Side-chain replacements in a minibinder against a Halomonas glutathione S-transferase family protein

The starting design is an 85-residue helical minibinder that lays its second and third helices against a Halomonas glutathione S-transferase family protein, or possibly one domain of it. All structures and effects here are computed predictions, with no experimental confirmation.

Target: MPLSSGAIWRRHLLPSSPAARAQVDQWLSFIVTEMEQPLWNQAKHKFALPTDKRVPAILPVCAWEFQRALSALERRYNGQENLVGNTFTLADLFLTHTLSWAVSMKHRLPEPLLAYRERHIQRAAMARAIEKEQAAAES

Starting binder: DDDDDDEDEEILARIRELFAEVRRLGGSNPEEVYNLFEEAYELIMELLANVDDEKFSPKLFEFFHQFMQEFYAFDEKVSEEERRR

The two are predicted to dock like this:
Amino acid sequence: MPLSSGAIWRRHLLPSSPAARAQVDQWLSFIVTEMEQPLWNQAKHKFALPTDKRVPAILPVCAWEFQRALSALERRYNGQENLVGNTFTLADLFLTHTLSWAVSMKHRLPEPLLAYRERHIQRAAMARAIEKEQAAAES
Amino acid sequence: DDDDDDEDEEILARIRELFAEVRRLGGSNPEEVYNLFEEAYELIMELLANVDDEKFSPKLFEFFHQFMQEFYAFDEKVSEEERRR
């Protein structure tokens, strides 16, 4: 079995334990339905739809719906490094993506969620930098 | 500024290539497919680190959901093969 020097997330993105898998599924369902949908509607009516299909009046509603979802997320997030167990899963990937999307759409995030996002982005950047250094050394 | 947009598009093009290779390999070489997903993940996270353009986020939305679909499909194939052994 080959050892990968920076790839700890293998086989853990969708854990095999039924309880852990159910927790990942619950997080993904919340993120995709409650958090992404207001962001996607905001993006559609701001710039992704043809101009004649946009309804600018819904943009404040999108912002309100996202803040409501963010409040619900805050009640579920307890400062843990990973959402499910001790490993990075699809739930972490999706939440990090969705929080990054929210930042790009100029939403204000609570400090703990900003820190959560930064930790996962920094971890990925560190792993990539190490891989680039190893590849350069072997060439 | 124009060069930055081209770099992001090159990263997205690379991610598309990785997904095509994942589909080509399927369950026949799972270690290689895991490596392809790791590269795609790292590229996606690199794009997320530089999210200063709100128009860029809809492009990532589509790629991120494609990542999920490809990974679930791959995980299902690997699980089926493990059960047959």
């Amino acid at each position: 079995m080959p050892l990968s020097s920076g790839a700890i997330w293998r086989r853990h993105l969708l854990p095999s334990s039924p309880a852990a898998r159910a927790q990942v599924d619950q997080w993904l369902s919340f993120i995709v339905t409650e958090m992404e949908q207001p962001l996607w509607n905001q993006a559609k009516h701001k710039f992704a739809l043809p101009t004649d299909k946009r309804v600018p009046a819904i943009l404040p509603v999108c912002a309100w719906e996202f803040q409501r979802a963010l409040s619900a997320l805050e009640r579920r997030y307890n400062g843990q490094e990973n959402l499910v167990g001790n490993t990075f899963t699809l739930a972490d990937l999706f939440l990090t993506h969705t929080l990054s999307w929210a930042v790009s759409m100029k939403h204000r995030l609570p400090e703990p969620l900003l820190a959560y996002r930064e930790r996962h982005i920094q971890r990925a950047a560190m792993a990539r930098a190490i891989e680039k250094e190893q590849a350069a050394a072997e060439s | 500024d124009d060069d930055d947009d081209d770099e992001d598009e090159e990263i997205l093009a690379r991610i598309r290539e990785l997904f095509a290779e994942v589909r080509r390999l399927g369950g026949s070489n799972p270690e290689e497919v895991y490596n392809l997903f790791e590269e795609a993940y790292e590229l996606i996270m690199e794009l997320l680190a530089n999210v200063d353009d709100e128009k860029f986020s809809p492009k990532l939305f589509e790629f991120f959901h494609q990542f999920m679909q490809e990974f679930y499909a791959f995980d299902e194939k690997v699980s089926e093969e493990e059960r047959r052994r």

Binder helix 2 runs from target W9 and R10 past F88 to A124 and R128. Helix 3 begins at target F47 and W101, crosses the hydrophobic patch of L90, L93 and F94, and reaches L14 and R21. Every replacement below is in the binder, and each variant is compared with the parent, meaning the best design so far.

1. With E38M+A49G, the binder is predicted to hold the target about as tightly as the parent. Binder E38 lies against target W9, near the like-charged E131. Methionine removes that charge and touches target L13 instead, while position 49 only grazes the target either way. Binder E31 also loses its salt bridge to target R10, so gains and losses may cancel. Neither replacement is kept.

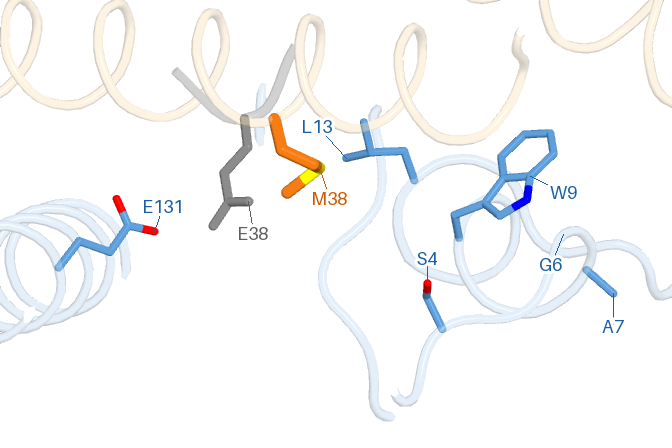
E38M near target W9, L13 and E131, with the old side chain gray, the new one orange and target residues blue. Dashes in these pictures mark polar contacts in a single prediction; the text counts only contacts that most of the models share.

2. The predicted affinity of E54D+M68S+E82L trails the parent's. Binder E54 pairs with target K46 and rests on F47 and M105, whereas the shorter aspartate only brushes K106. Serine at 68 trades hydrophobic contact with target F94 for a hydrogen bond to E36, and position 82 has no steady contact before or after. The pose shifts too. Either lost contact could be responsible, and the parent stays.

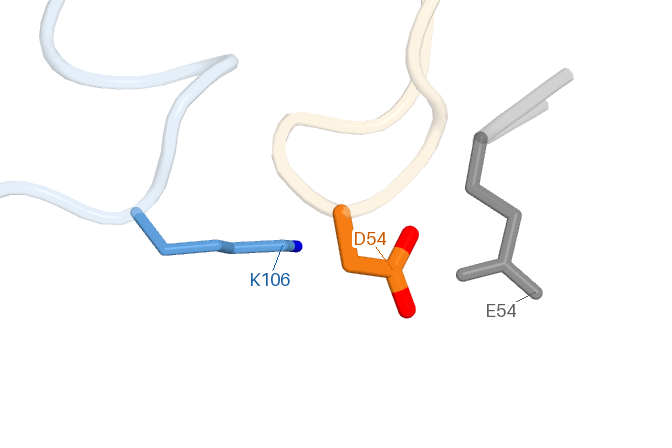
E54D near target K106, with the old binder laid onto the new pose.

3. The modeled complex suggests that E38D+E54L+K55S loosens binding. Binder D38 moves from target W9 to R10. L54 gives up the glutamate's contacts and only skims target S104, and S55 loses the lysine's contact with target F47. Both residues thus let go of F47, a plausible cause that this combination cannot isolate. The set is dropped.

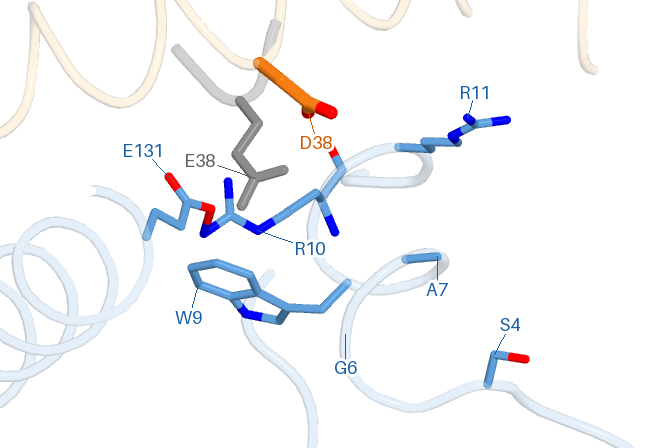
E38D with target W9, R10 and E131 among the surrounding residues.

4. E42Q is expected to bind much like the parent. Glutamine keeps the glutamate's contact with target R128 and removes a negative charge near target E131. That repulsion apparently costs little, or its relief is offset by weaker attraction to the arginine. Binder E42 stays.

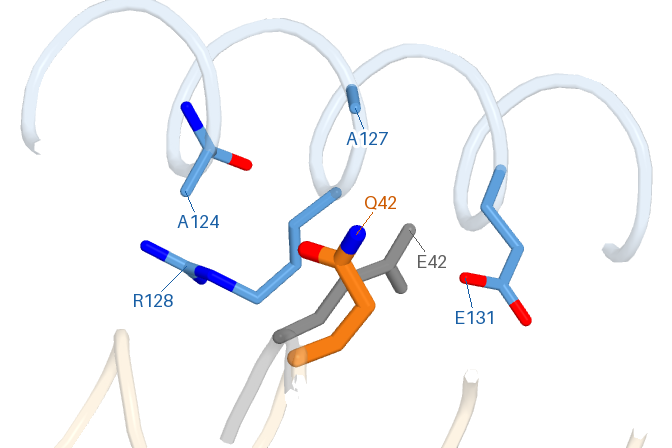
E42Q beside target A124, R128 and E131.

5. The computed affinity of E38K+E42D+E54P roughly equals the parent's. Binder K38 stays on target W9 and turns the repulsion with E131 into a salt bridge, while D42 pairs with target R128. P54 keeps target F47 but loses K46 and M105, and binder E31 loses its bridge to target R10. The new pairs may simply balance the lost ones. Nothing is carried forward.

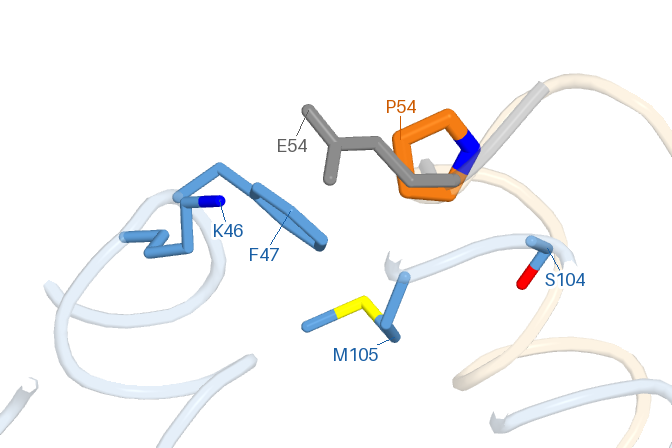
E54P with target K46, F47, S104 and M105.

6. The model suggests that D52R tightens binding. The aspartate in this binder loop has no steady target contact, and arginine only grazes target S104. Elsewhere, binder F67 gains target L13, while contacts with target R10 and R128 are lost. These changes do not explain the gain well, though reducing the binder's strong negative charge might contribute. This variant becomes the parent.

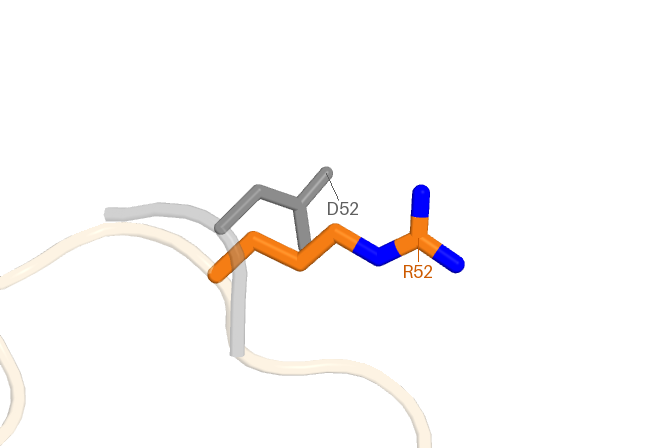
D52R, with no target residue close enough to be drawn.

7. E54K is predicted to bind far more loosely than the parent. Lysine loses the salt bridge to target K46 and the contacts with F47 and M105. Its binder neighbors suffer too: K55 leaves target F47, and S57 leaves W101 and S104. Proline gave up the same bridge in variant 5 without a net penalty, so the likelier problem is that a positive charge near target K46 unseats the start of helix 3. The parent stays.

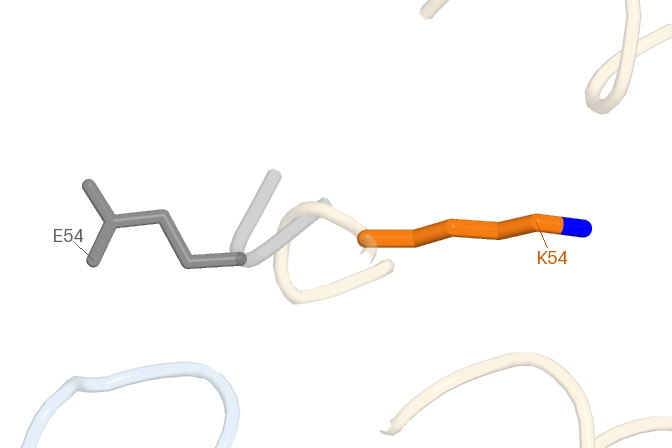
E54K, with the old binder laid onto the new pose and no target residue close enough to be drawn.

8. The predicted affinity of Y34Q+E38K+P58V exceeds the parent's. Binder Y34 rests on target R10, while glutamine also reaches G6 and A7 and hydrogen bonds to the A7 backbone. K38 lies more fully on target W9 and pairs with E131. V58 keeps proline's contacts with target W40 and F47 and adds W101, a sensible fit for a branched hydrophobic side chain among aromatic rings. The credit cannot be divided, and all three are carried forward.

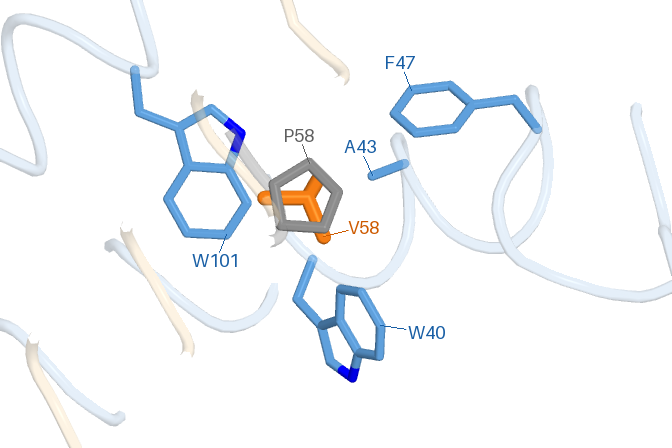
P58V among target W40, A43, F47 and W101.

9. In the modeled complex, K55V leaves binding essentially unchanged. Valine touches target F47 just as lysine does, while binder L60 slips off target H97. The ring probably needs only some hydrocarbon beside it, which either side chain supplies. Binder K55 stays.

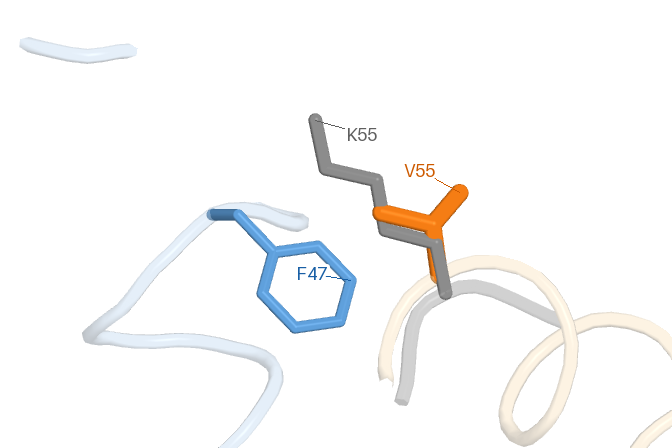
K55V beside target F47.

10. K38R is expected to hold the target about as well as the parent. Arginine reproduces both the contact with target W9 and the salt bridge to E131, and binder L60 again loses target H97. Either long, positive side chain appears to suit the site, and lysine is retained.

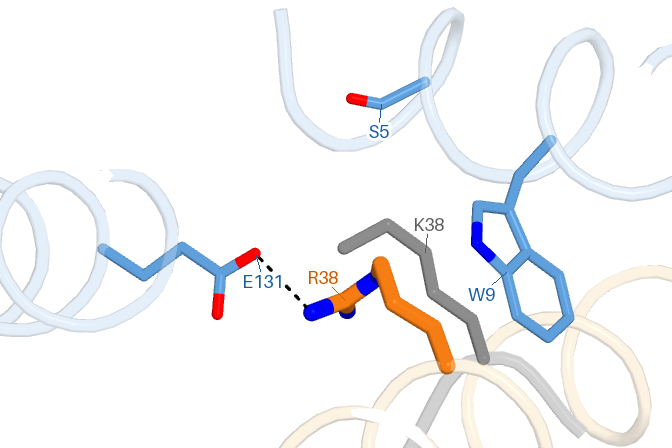
K38R with target S5, W9 and E131.

11. The computed affinity of E46V+L60E+F61A is about level with the parent's. Binder V46 touches target R128 without the former salt bridge, and E60 mostly withdraws from target H97. A61 loses target E36 but still touches W40 and W101, while binder E62 gains W40. Unless the effects compensate for one another, neither the bridge nor the large ring is essential. The parent stays.

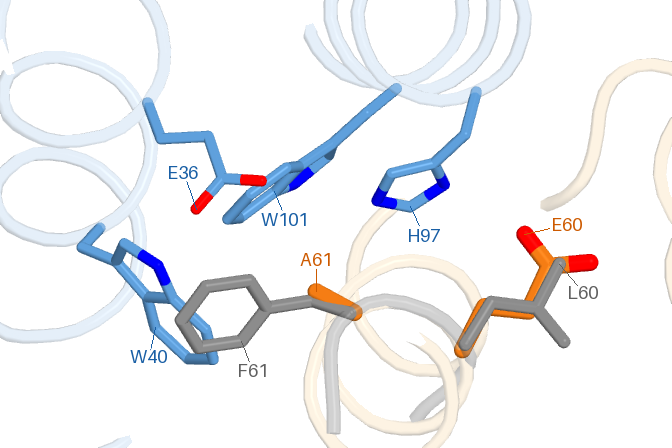
F61A and L60E with target E36, W40, H97 and W101.

12. The model suggests that L48I+E54P strengthens binding. Isoleucine keeps leucine's contacts with target T96 and H97, and helix 2 gains contacts with target H120, I121 and A124. P54 gives up the bridge to target K46 but covers F47, S104 and M105. Proline often suits the start of a helix and may steady this one, although it was also in the neutral variant 5 and cannot be credited alone. Both replacements join the parent.

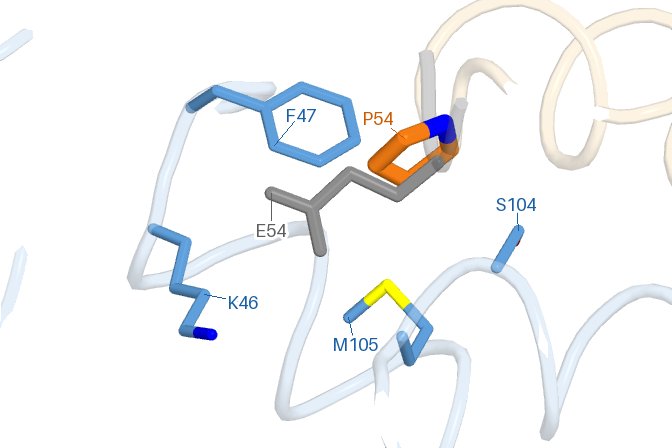
E54P against target K46, F47, S104 and M105.

13. F64V is predicted to bind more tightly than the parent. Valine touches the same target residues as phenylalanine, L93, F94 and H97, and a few contacts elsewhere disappear, including binder F61 with target W40. The contacts alone therefore do not explain the gain. One possibility is that the ring is too bulky and valine lets the helix sit more comfortably. V64 is carried forward.

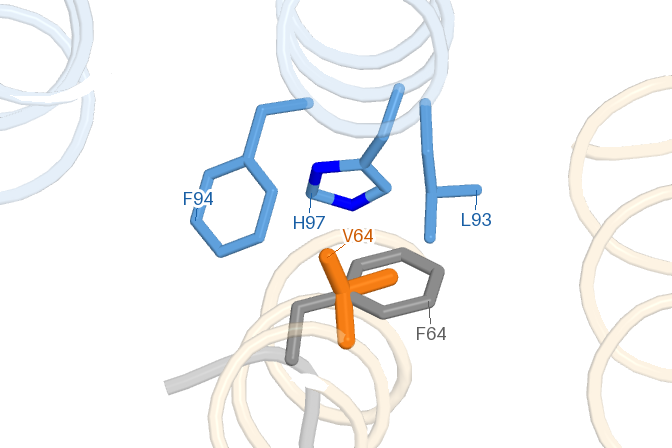
F64V against target L93, F94 and H97.

14. The expected affinity of V51A is close to the parent's. Binder V51 only grazes target S100, and alanine has no steady contact, while binder Q34 gains a hydrogen bond to the target R10 backbone. This loop side chain seems to contribute little. Valine stays.

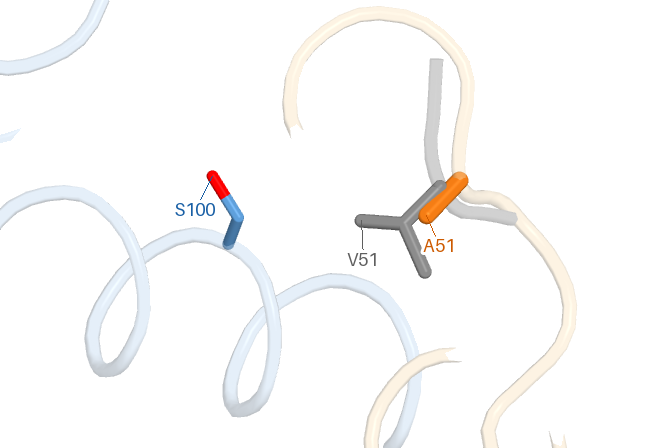
V51A near target S100.

15. The modeled complex points to tighter binding for E46D+F61N+Y72V. Binder D46 preserves the salt bridge to target R128. N61 stays against target W101 and hydrogen bonds to E36 and H97, polar partners that plausibly suit an amide better than a phenyl ring. V72 loses tyrosine's hydrogen bond to target D25 and most of its contact with L14 and L90, and binder D75 loses its bridge to target R21. The asparagine is an appealing explanation but is not tested alone. All three are kept.

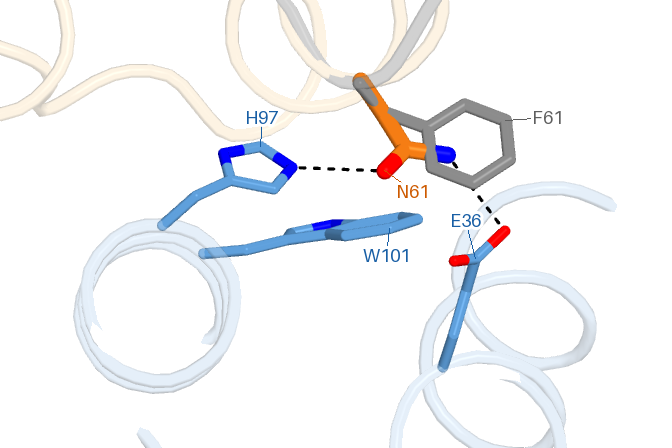
F61N with target E36, H97 and W101.

16. E82N is predicted to bind about as well as the parent. By now binder E82 forms salt bridges with target R10 and R11, whereas asparagine only brushes R10. These pairs near the binder's end seem to add little, perhaps because water competes for the charges. Glutamate stays.

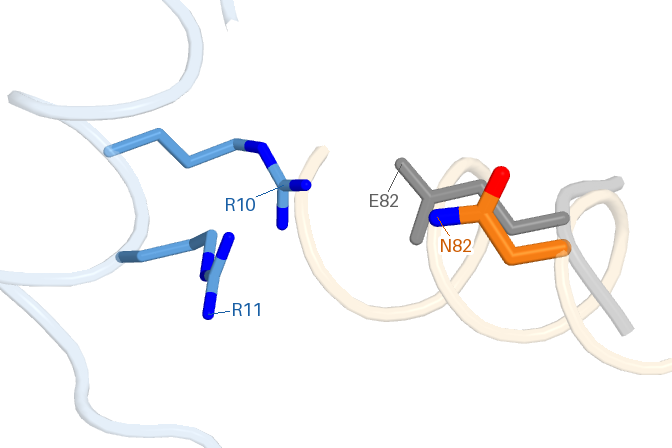
E82N near target R10 and R11.

17. The computed affinity of K38R, tried on the current parent, again about matches that with lysine. Arginine stays on target W9 but this time makes no bridge to E131. Binder Q34 gains a hydrogen bond to the target A7 backbone, and binder E31 loses one to target S4. The bridge to E131 therefore looks dispensable, and K38 remains.

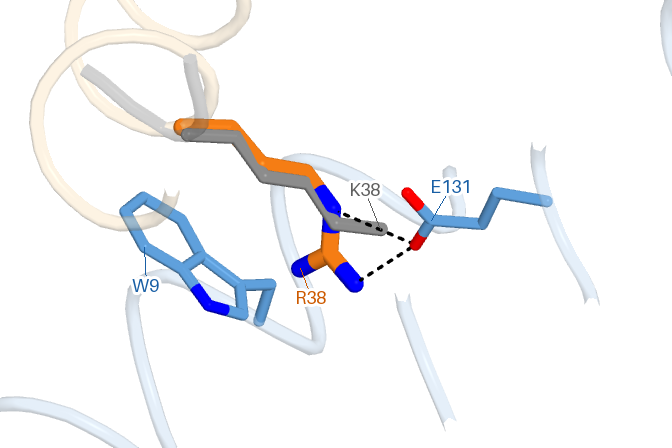
K38R with target W9 and E131.

18. The model suggests that I44R+D46G+E82A greatly weakens binding. In the parent, binder I44 just reaches target L93, D46 pairs with target R128, and E82 pairs with target R10 and R11. The variant cannot be placed reliably on the target, so its contacts are unknown. Variants 11 and 16 tolerate losing those bridges separately, which raises suspicion of a bulky charge beside a hydrophobic patch, a helix-weakening glycine, or both. The set is dropped.

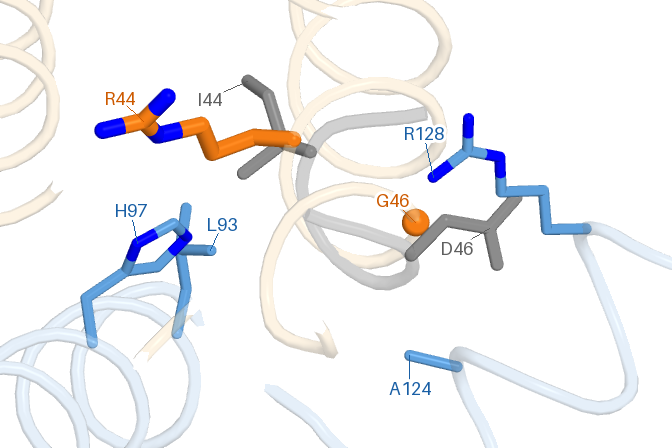
I44R and D46G with target L93, H97, A124 and R128.

The best design overall is variant 15, which carries Y34Q+E38K+E46D+L48I+D52R+E54P+P58V+F61N+F64V+Y72V. It is predicted to bind far better than the starting design, and its interface is modeled with confidence.

Final binder: DDDDDDEDEEILARIRELFAEVRRLGGSNPEEVQNLFKEAYELIMDLIANVRDPKFSVKLNEFVHQFMQEFVAFDEKVSEEERRR

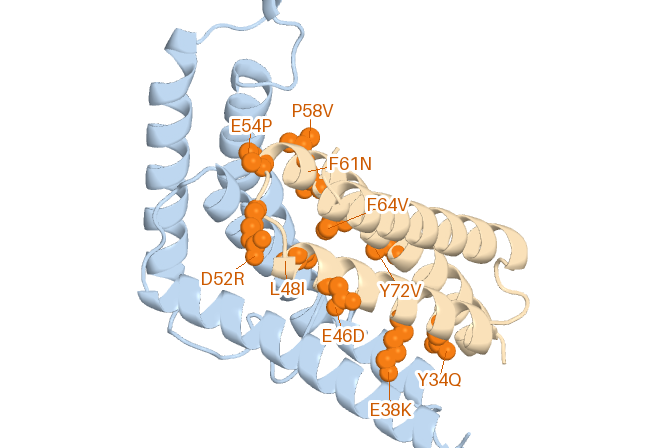
The whole final complex, with the target pale blue, the binder pale orange and side chains that differ from the start as orange spheres.

The predictions favor a hydrophobic center without excess bulk. Binder F37, Y41, M45 and I48 cover target W9, F88, A124, T96 and H97, while V64, F67, M68 and F71 cover target F94, L90, L93, L13 and L14. Most of these are never varied, so their role is inferred from contacts, but valine at 64 beats phenylalanine in a direct comparison. At the start of helix 3, the favored designs keep binder P54 and V58 against target F47, M105, W40 and W101, with lysine or valine at 55.

Around that center, the predictions favor amides at binder 34 and 61, facing target R10 and the E36 and H97 pair, and a long, positive residue at 38 over target W9, though each arrives with other replacements. Arginine at binder 52 helps on its own, for unclear reasons. Acidic residues at binder 46 and 82 complement the target's arginines, but their bridges appear optional.

The clearest thing to avoid is lysine at binder 54, near target K46. The predictions also disfavor combinations that pull the binder off target F47 or put serine at binder 68, and the one that brings arginine to binder 44 and glycine to 46.